# Nanobody mutations against a bacterial ABM domain-containing protein

The target is a bacterial ABM domain-containing protein: MLVITRFRVHDVEGFRDRAAAALEVFQARKGFLAADLERNLDDEELWVLVTRWRDVGSYRRALQGYESKLVVVPLLSEAFDEPSAYEDPALL

The starting nanobody, numbered sequentially along its chain, is: EVQLVESGGGVVQPGRSLRLSCAASGFTISKFTMHWVRQAPGKGLEWIGNIDTSGSTDYNPSLKSLVTISRDDSTNTLYLQMNSLRAEDTAIYYCARLPADDDDDDKGFQIYWGKGTLVTVSS

A model of the two together, with the target as the first chain:
């Protein structure tokens, strides 16, 4: 299960700090597998956070809880307003 | 189409109360956990609180004594009551829908944000 979240980043240091805090919360959640925070090679302000989860339920639960509401939800609010969650079409 | 439209913002004097509304369309509001967030000028987003499908509320501890979240299922509307407003409460206020905490795939996985309503606390 894959989540792709894109951001327009103007304050790189501030963004990296908020992203690191959010990833620390996600890394502690059951079913978290991997994360990548990468910058676009053609547009320096375009960044992507890619997270990988065991299943969709693991991702849903990772958005819940007090720490996620304080740290993760504010980061995700900086993202483009677009669909982010992806699954193997054979499972759908 | 899922839409969230905030209203009730405006200029208000310090110490006053204000109630914001978030009209939801395209879904039944009581079937999702709904959130309020805000963004003060020149600052990042701050989470205010949420109301879950059971009607239970949870709040940012720094704001807990000042805010109350409620909803009206008959009008499909989310509310934020703010009391004892201060200049530091000047912000754009947004409502948001997170994915449901059950495995119902028909409810979707996208986070939806409202357009925002501006609250200015000034004498």
């Amino acid at each position: 299960m894959l989540v792709i979240t894109r951001f327009r980043v103007h304050d790189v240091e501030g963004f990296r700090d908020r992203a690191a805090a959010a990833l620390e919360v996600f890394q502690a959640r059951k079913g978290f597998l991997a994360a990548d925070l990468e910058r676009n090679l053609d547009d320096e302000e375009l960044w992507v956070l890619v997270t990988r989860w065991r299943d969709v339920g693991s991702y849903r639960r990772a958005l819940q809880g007090y720490e996620s509401k304080l740290v993760v939800v504010p980061l995700l609010s900086e993202a483009f307003d677009e669909p982010s969650a992806y699954e193997d079409p054979a499972l759908l | 189409e899922v839409q969230l439209v905030e209203s009730g913002g405006g200029v208000v004097q310090p110490g006053r109360s204000l109630r914001l509304s978030c009209a939801a369309s395209g879904f039944t509001i009581s079937k999702f956990t709904m959130h309020w967030v805000r963004q003060a000028p020149g600052k990042g987003l701050e989470w205010i609180g949420n109301i879950d499908t059971s009607g239970s509320t949870d709040y940012n501890p720094s704001l807990k004594s000042l805010v109350t979240i409620s909803r009206d299922d008959s009008t499909n509307t989310l509310y934020l009551q703010m009391n004892s407003l201060r200049a530091e409460d000047t912000a754009i206020y947004y409502c948001a829908r997170l994915p449901a905490d059950d495995d119902d795939d028909d409810k979707g996985f996208q986070i939806y944000w409202g357009k925002g309503t501006l609250v200015t606390v000034s004498s």

All structures and binding outcomes described here come from computation, not measurement.

## Trial 1: L98V, D101S and F109Y

These mutations lie in the binder's long CDR3 loop. L98 rests against target V73, D101 against target Q64, and F109 against a patch formed by target V56, R60 and A85.

The variant performs about the same in silico, so the starting design remains the baseline. V98 shifts to target L63, while S101 and Y109 keep their predecessors' partners. Hydrogen bonds appear elsewhere, to target K69 and Q64, but added contacts need not mean a better design.

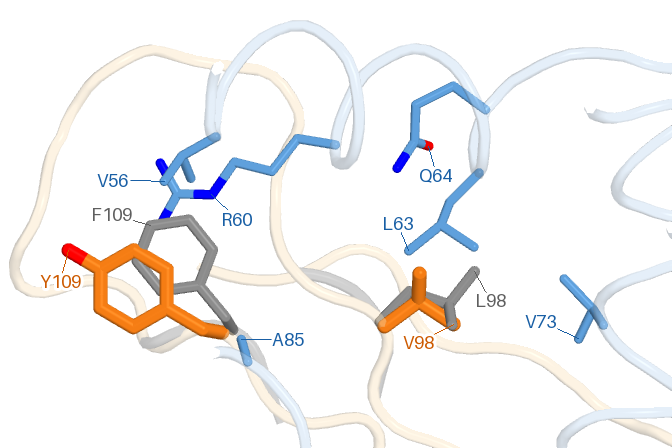
F109Y and L98V near target V56, R60, L63, V73 and A85, with old side chains gray, new ones orange and target residues blue. Dashes in these pictures mark polar contacts in a single prediction; the text follows the consensus of the predictions, so the two can differ.

## Trial 2: D103Y, D106P and F109L

In CDR3, D103 grazes target G57, D106 has no stable partner, and F109 covers the target's V56/R60/A85 patch.

Together, the mutations are predicted to improve binding greatly, and the variant becomes the baseline. L109 covers the same patch, and P106 brushes target R60. Binder Y103 and D105 gain backbone hydrogen bonds to R60, while D102 loses its own. Proline may stiffen the loop, fewer aspartates may ease repulsion within it, and leucine may fit the patch better, but these contributions cannot be separated.

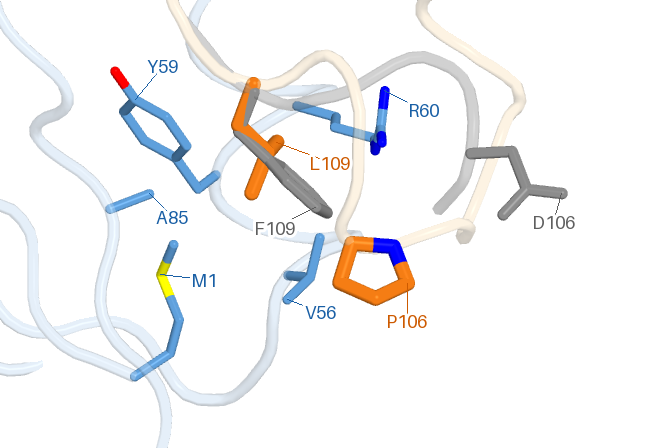
F109L and D106P with target V56, R60 and A85.

## Trial 3: L98N, P99S and L109F

Binder L98 lightly contacts target L63 and V73. P99 lies against target R60 and L63 and makes a backbone hydrogen bond to Q64, while L109 occupies the V56/R60/A85 patch.

This variant is expected to be a much weaker binder and is set aside. It cannot be placed reliably on the target, so its contacts are unknown. Since the starting design accommodates F109, suspicion falls more on the polar replacements at 98 and 99, which remove nonpolar surface and proline's rigidity.

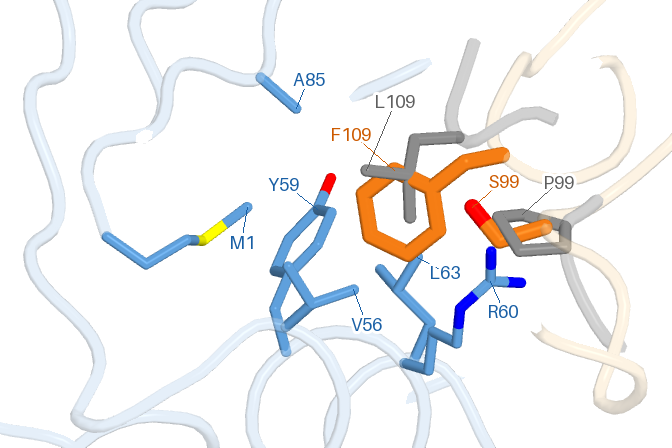
L109F and P99S, superimposed on the baseline's pose, with target V56, R60, L63 and A85.

## Trial 4: H35Y, A100W and P106V

H35, in CDR1, sits against target K69. In CDR3, A100 makes a backbone hydrogen bond to target R60, which P106 only skims.

The combination underperforms badly in silico, and the baseline stands. Y35 hydrogen-bonds to the backbone of target K69 and reaches V73, but W100 loses the bond to R60 and V106 makes no lasting contact. Binder P99 also loses its bond to target Q64, although D101 gains one. The bulky tryptophan may displace the loop, though the other mutations could share the blame.

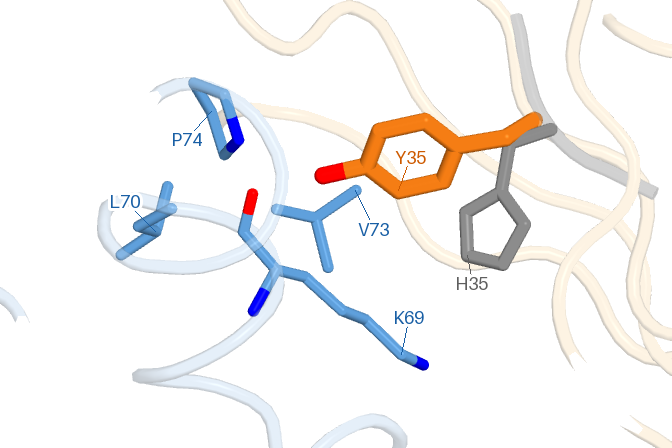
H35Y with target K69, L70, V73 and P74.

## Trial 5: N50G

N50, in the binder's CDR2, both leans on target K69 and hydrogen-bonds to it.

Glycine here is predicted to impair binding and is not kept. G50 has no consistent contact with the target. Because this mutation comes alone, the inference is fairly direct: the asparagine amide is a useful partner for the lysine, and glycine has no side chain to replace it.

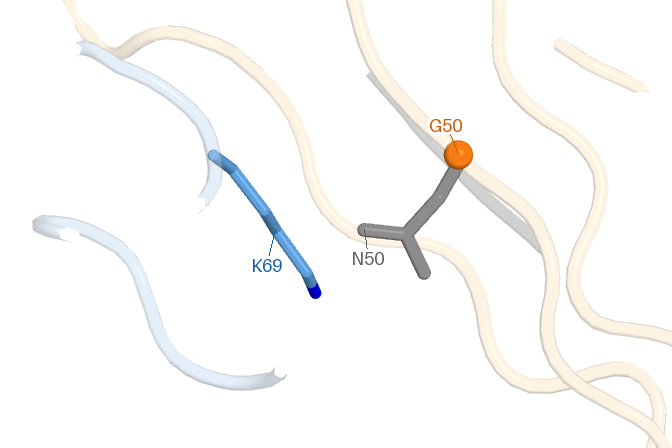
N50G beside target K69.

## Trial 6: Y103E, P106Y and L109Y

All three CDR3 residues meet target R60: Y103 through a backbone hydrogen bond, P106 marginally, and L109 while also touching V56 and A85.

Much weaker binding is expected, leaving the baseline unchanged. E103 only grazes target R60 and R61, Y106 stays peripheral, and Y109 holds the patch. Binder H35 loses contact with target K69. These are the positions changed in trial 2, and restoring a negative charge while removing the proline may undo a favorable loop shape.

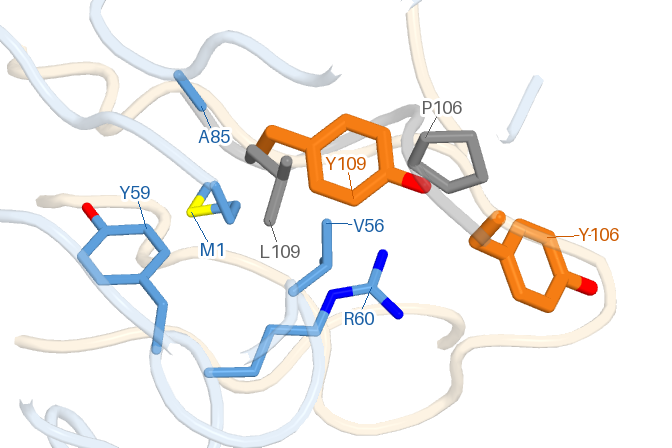
L109Y and P106Y with target V56, R60 and A85.

## Trial 7: G108P

G108, in CDR3, makes only glancing contact with target R60.

Proline is predicted to impair binding severely and is dropped. No dependable bound structure emerges. Glycine can adopt backbone angles that proline's ring forbids, so the loop may need that freedom to position neighboring L109. A residue can matter even when it hardly meets the target.

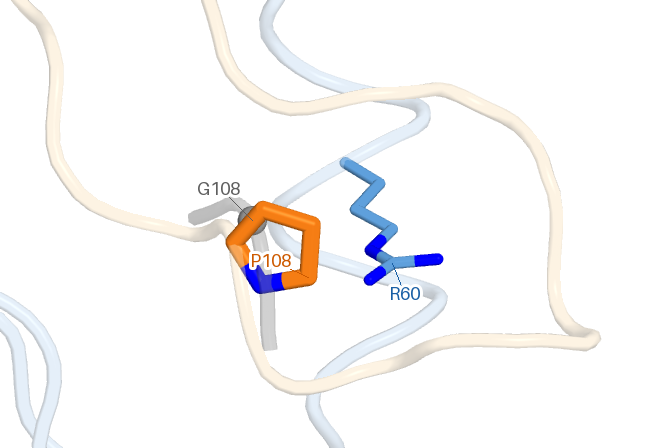
G108P beside target R60.

## Trial 8: N50L

Binder N50, the hydrogen-bonding partner of target K69, becomes a nonpolar residue of similar size.

In silico, the variant underperforms by a wide margin, so N50 stays. Its position on the target is too uncertain to assign contacts. Leucine cannot supply the amide's hydrogen bond and, unlike glycine, may also crowd the lysine or shield its charge from water, which could explain the larger penalty.

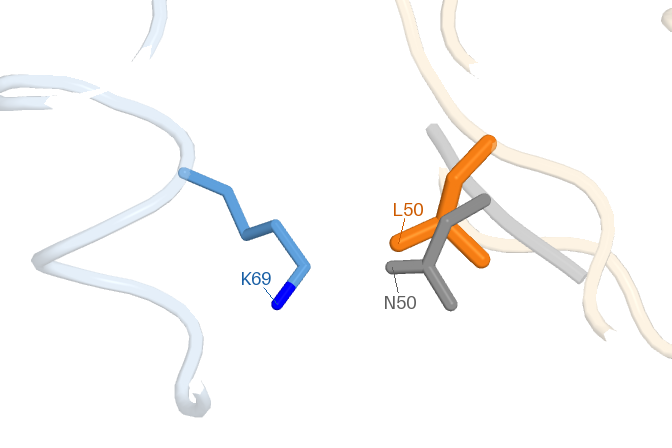
N50L beside target K69.

## Trial 9: Y59R, L98M and D101A

The binder's Y59, in CDR2, brushes target Y66. In CDR3, L98 just reaches target L63 and V73, and D101 rests on target Q64.

This variant is expected to be a stronger binder and becomes the baseline. M98 settles against target L63, A101 keeps the Q64 contact, and R59 has no regular partner. Binder T33 gains a hydrogen bond to target Q64, and W113 reaches target L76. Flexible methionine may fit better than branched leucine, and the Q64 contact apparently needs no charge, but no mutation is tested alone.

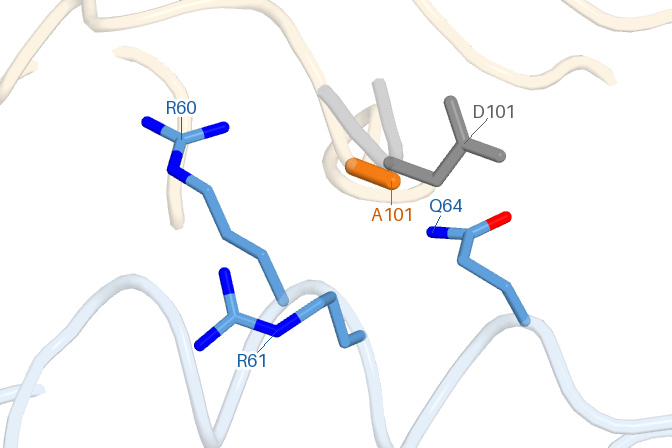
D101A with target R60, R61 and Q64.

## Trial 10: A100S, P106D and Q110R

In CDR3, A100 has a backbone hydrogen bond to target R60, P106 grazes that arginine, and Q110 lies along target loop residues E82 and P83.

The set underperforms in silico and is not carried forward. R110 adds a salt bridge to target D81 and a hydrogen bond to its backbone, while S100 and D106 preserve the earlier contacts. However, binder T33 loses its bond to target Q64, and packing is lost between N50 and target K69 and between W113 and target L76. The local gain may come at the expense of overall fit.

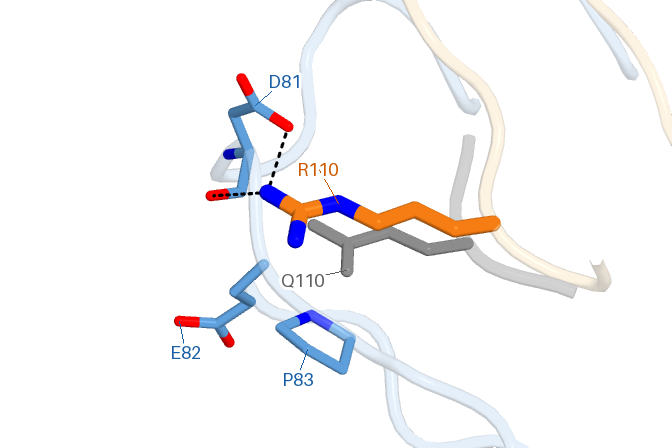
Q110R with target D81, E82 and P83.

## Trial 11: D105E

D105, in CDR3, forms a backbone hydrogen bond to target R60.

Predicted binding is essentially unchanged, and the baseline keeps D105. E105 makes the same bond. This is plausible, since the charge is conserved and a backbone interaction need not depend on side-chain length.

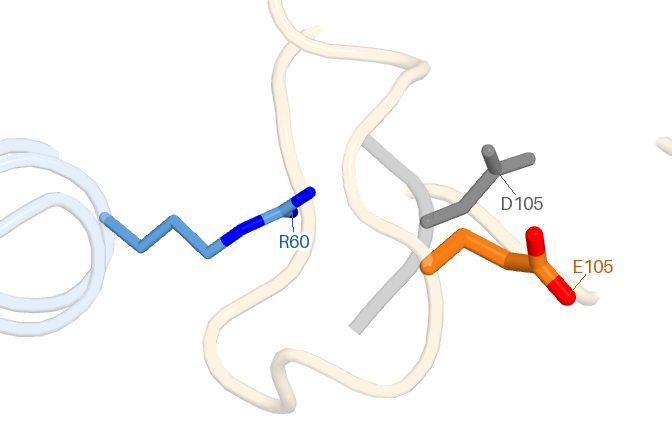
D105E beside target R60.

## Trial 12: T33S

T33, in the binder's CDR1, hydrogen-bonds to target Q64. Serine retains its hydroxyl but lacks its methyl group.

The mutation outperforms the baseline in silico and is carried forward. S33 has no persistent target contact, while binder D58 gains a hydrogen bond to target Y66. The smaller residue may let the nanobody sit a little differently, but the contacts do not clearly explain the gain.

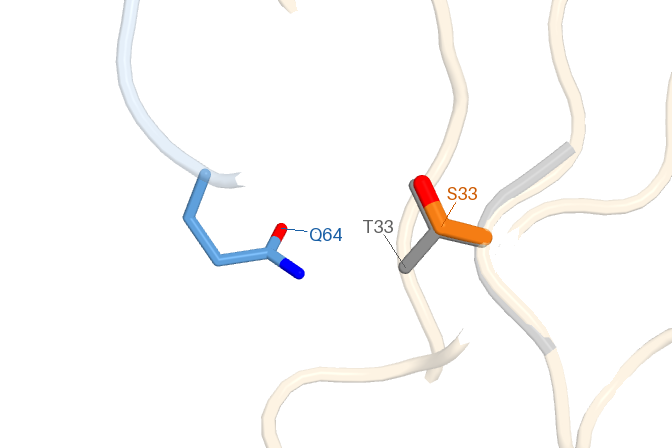
T33S beside target Q64.

## Trial 13: Y103R, L109Y and I111V

In the current baseline's CDR3, Y103 no longer contacts the target steadily. L109 covers the target's V56/R60/A85 patch, and I111 presses against target L76.

These mutations are predicted to impair binding and are not adopted. R103 and Y109 form hydrogen bonds to target R60, and binder D104 gains a salt bridge with it. Yet V111 loses target L76 and merely skims D81, while binder D58 and D105 lose their hydrogen bonds to target Y66 and R60, respectively. New polar contacts, which compete with water, may not repay the lost hydrophobic packing.

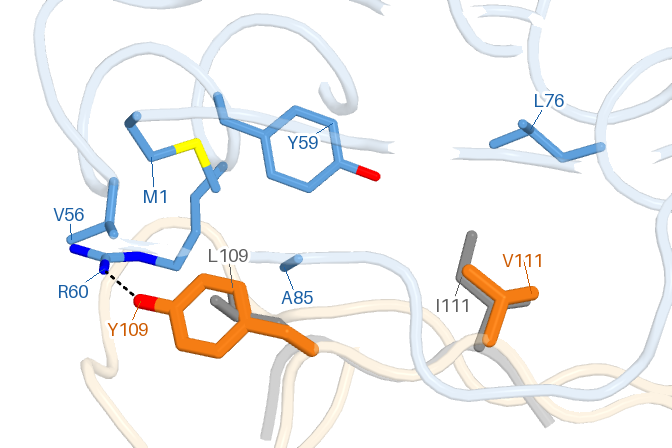
L109Y and I111V with target V56, Y59, R60, L76 and A85.

## Trial 14: N50Y, A100S and P106E

Binder N50 hydrogen-bonds to target K69. A100 has its backbone bond to target R60, and P106 lies at that residue's edge.

The result is expected to be a far weaker binder, so the baseline holds. Y50 loses contact with target K69, the salt bridge from binder D58 to K69 breaks, and framework W47 leaves target L70. S100 keeps its bond, and E106 gains a backbone bond to R60 but sits near the like-charged target E87. Disruption around K69 fits the other position 50 variants, and repulsion may add to it.

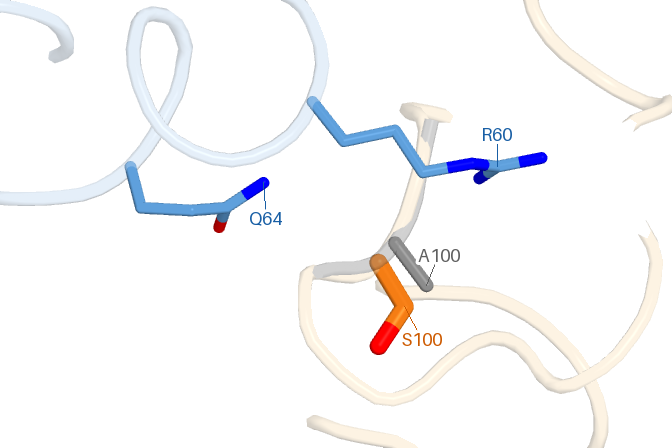
A100S with target R60 and Q64.

## Trial 15: P99H

P99, in CDR3, nestles against target L63 and makes a backbone hydrogen bond to target Q64.

Histidine underperforms sharply in silico, and proline is retained. H99 keeps the Q64 bond but loses the L63 contact. Neighboring A100 loses its bond to target R60, and binder D58 and W113 also give up contacts. Proline probably provides both a compact nonpolar surface and a backbone shape that positions the next residue.

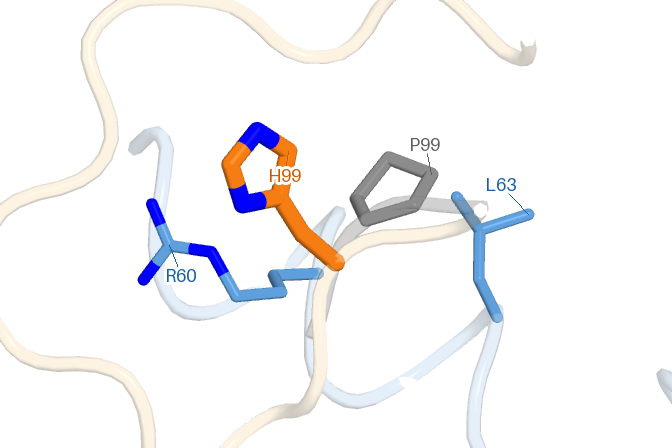
P99H with target R60 and L63.

## Trial 16: M98D, A101V and D105I

In CDR3, M98 contacts target L63, A101 contacts target Q64, and D105 has a backbone hydrogen bond to target R60.

The combination is predicted to impair binding greatly and is discarded. Modelling gives no trustworthy complex to inspect. Placing a charged aspartate beside the target's nonpolar L63 is a plausible cause, consistent with the variant carrying L98N, though neither trial isolates position 98.

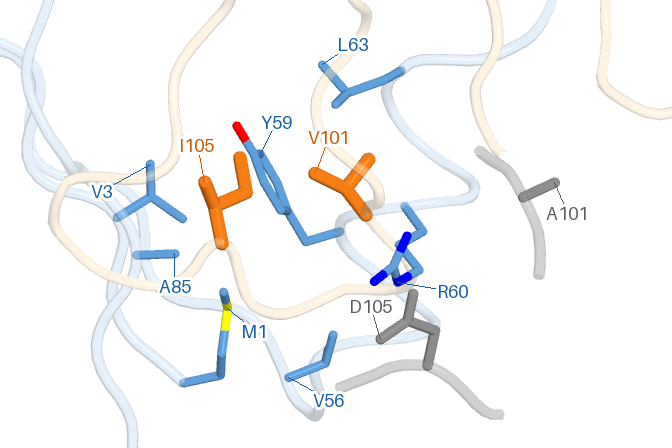
D105I and A101V, superimposed on the baseline's pose, with target V56, Y59, R60, L63 and A85.

## The final design and what the target wants

The best design overall is the baseline from trial 12: EVQLVESGGGVVQPGRSLRLSCAASGFTISKFSMHWVRQAPGKGLEWIGNIDTSGSTDRNPSLKSLVTISRDDSTNTLYLQMNSLRAEDTAIYYCARMPAADYDDPKGLQIYWGKGTLVTVSS

It carries T33S, Y59R, L98M, D101A, D103Y, D106P and F109L. It is expected to be a much stronger binder than the starting design, and its interface is modelled with confidence.

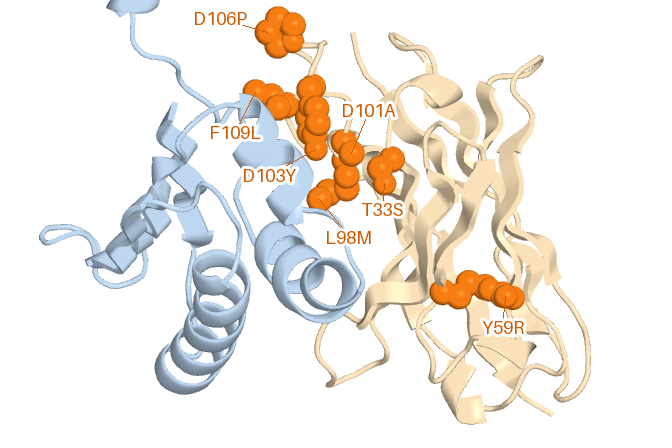
The whole final complex, with the target pale blue, the binder pale orange and side chains that differ from the start as orange spheres.

The predictions favor polar partners for target K69: asparagine at binder position 50, supported by the D58 salt bridge and by H35. Nearby, framework residues L45, W47, N60, P61 and W113 cover the target's helical surface from Y66 to S77, though no trial varies them.

In CDR3, they favor nonpolar side chains at the target's hydrophobic spots: M98 and P99 against L63, L109 on the V56/R60/A85 patch, and I111 against L76. Target R60 is held through backbone hydrogen bonds with binder A100, D105 and K107, so loop shape appears to matter more there than added charge. The preferred design has a less acidic loop with P106 and G108, small residues at 100 and 101, Q110 along target E82 and P83, and serine at 33 in CDR1.

The clearest changes to avoid, each predicted to impair binding alone, are N50G, N50L, P99H and G108P. Combined mutations also argue, less firmly, against polar residues at 98, bulk at 100, aromatic rings at 109 and a shorter side chain at 111.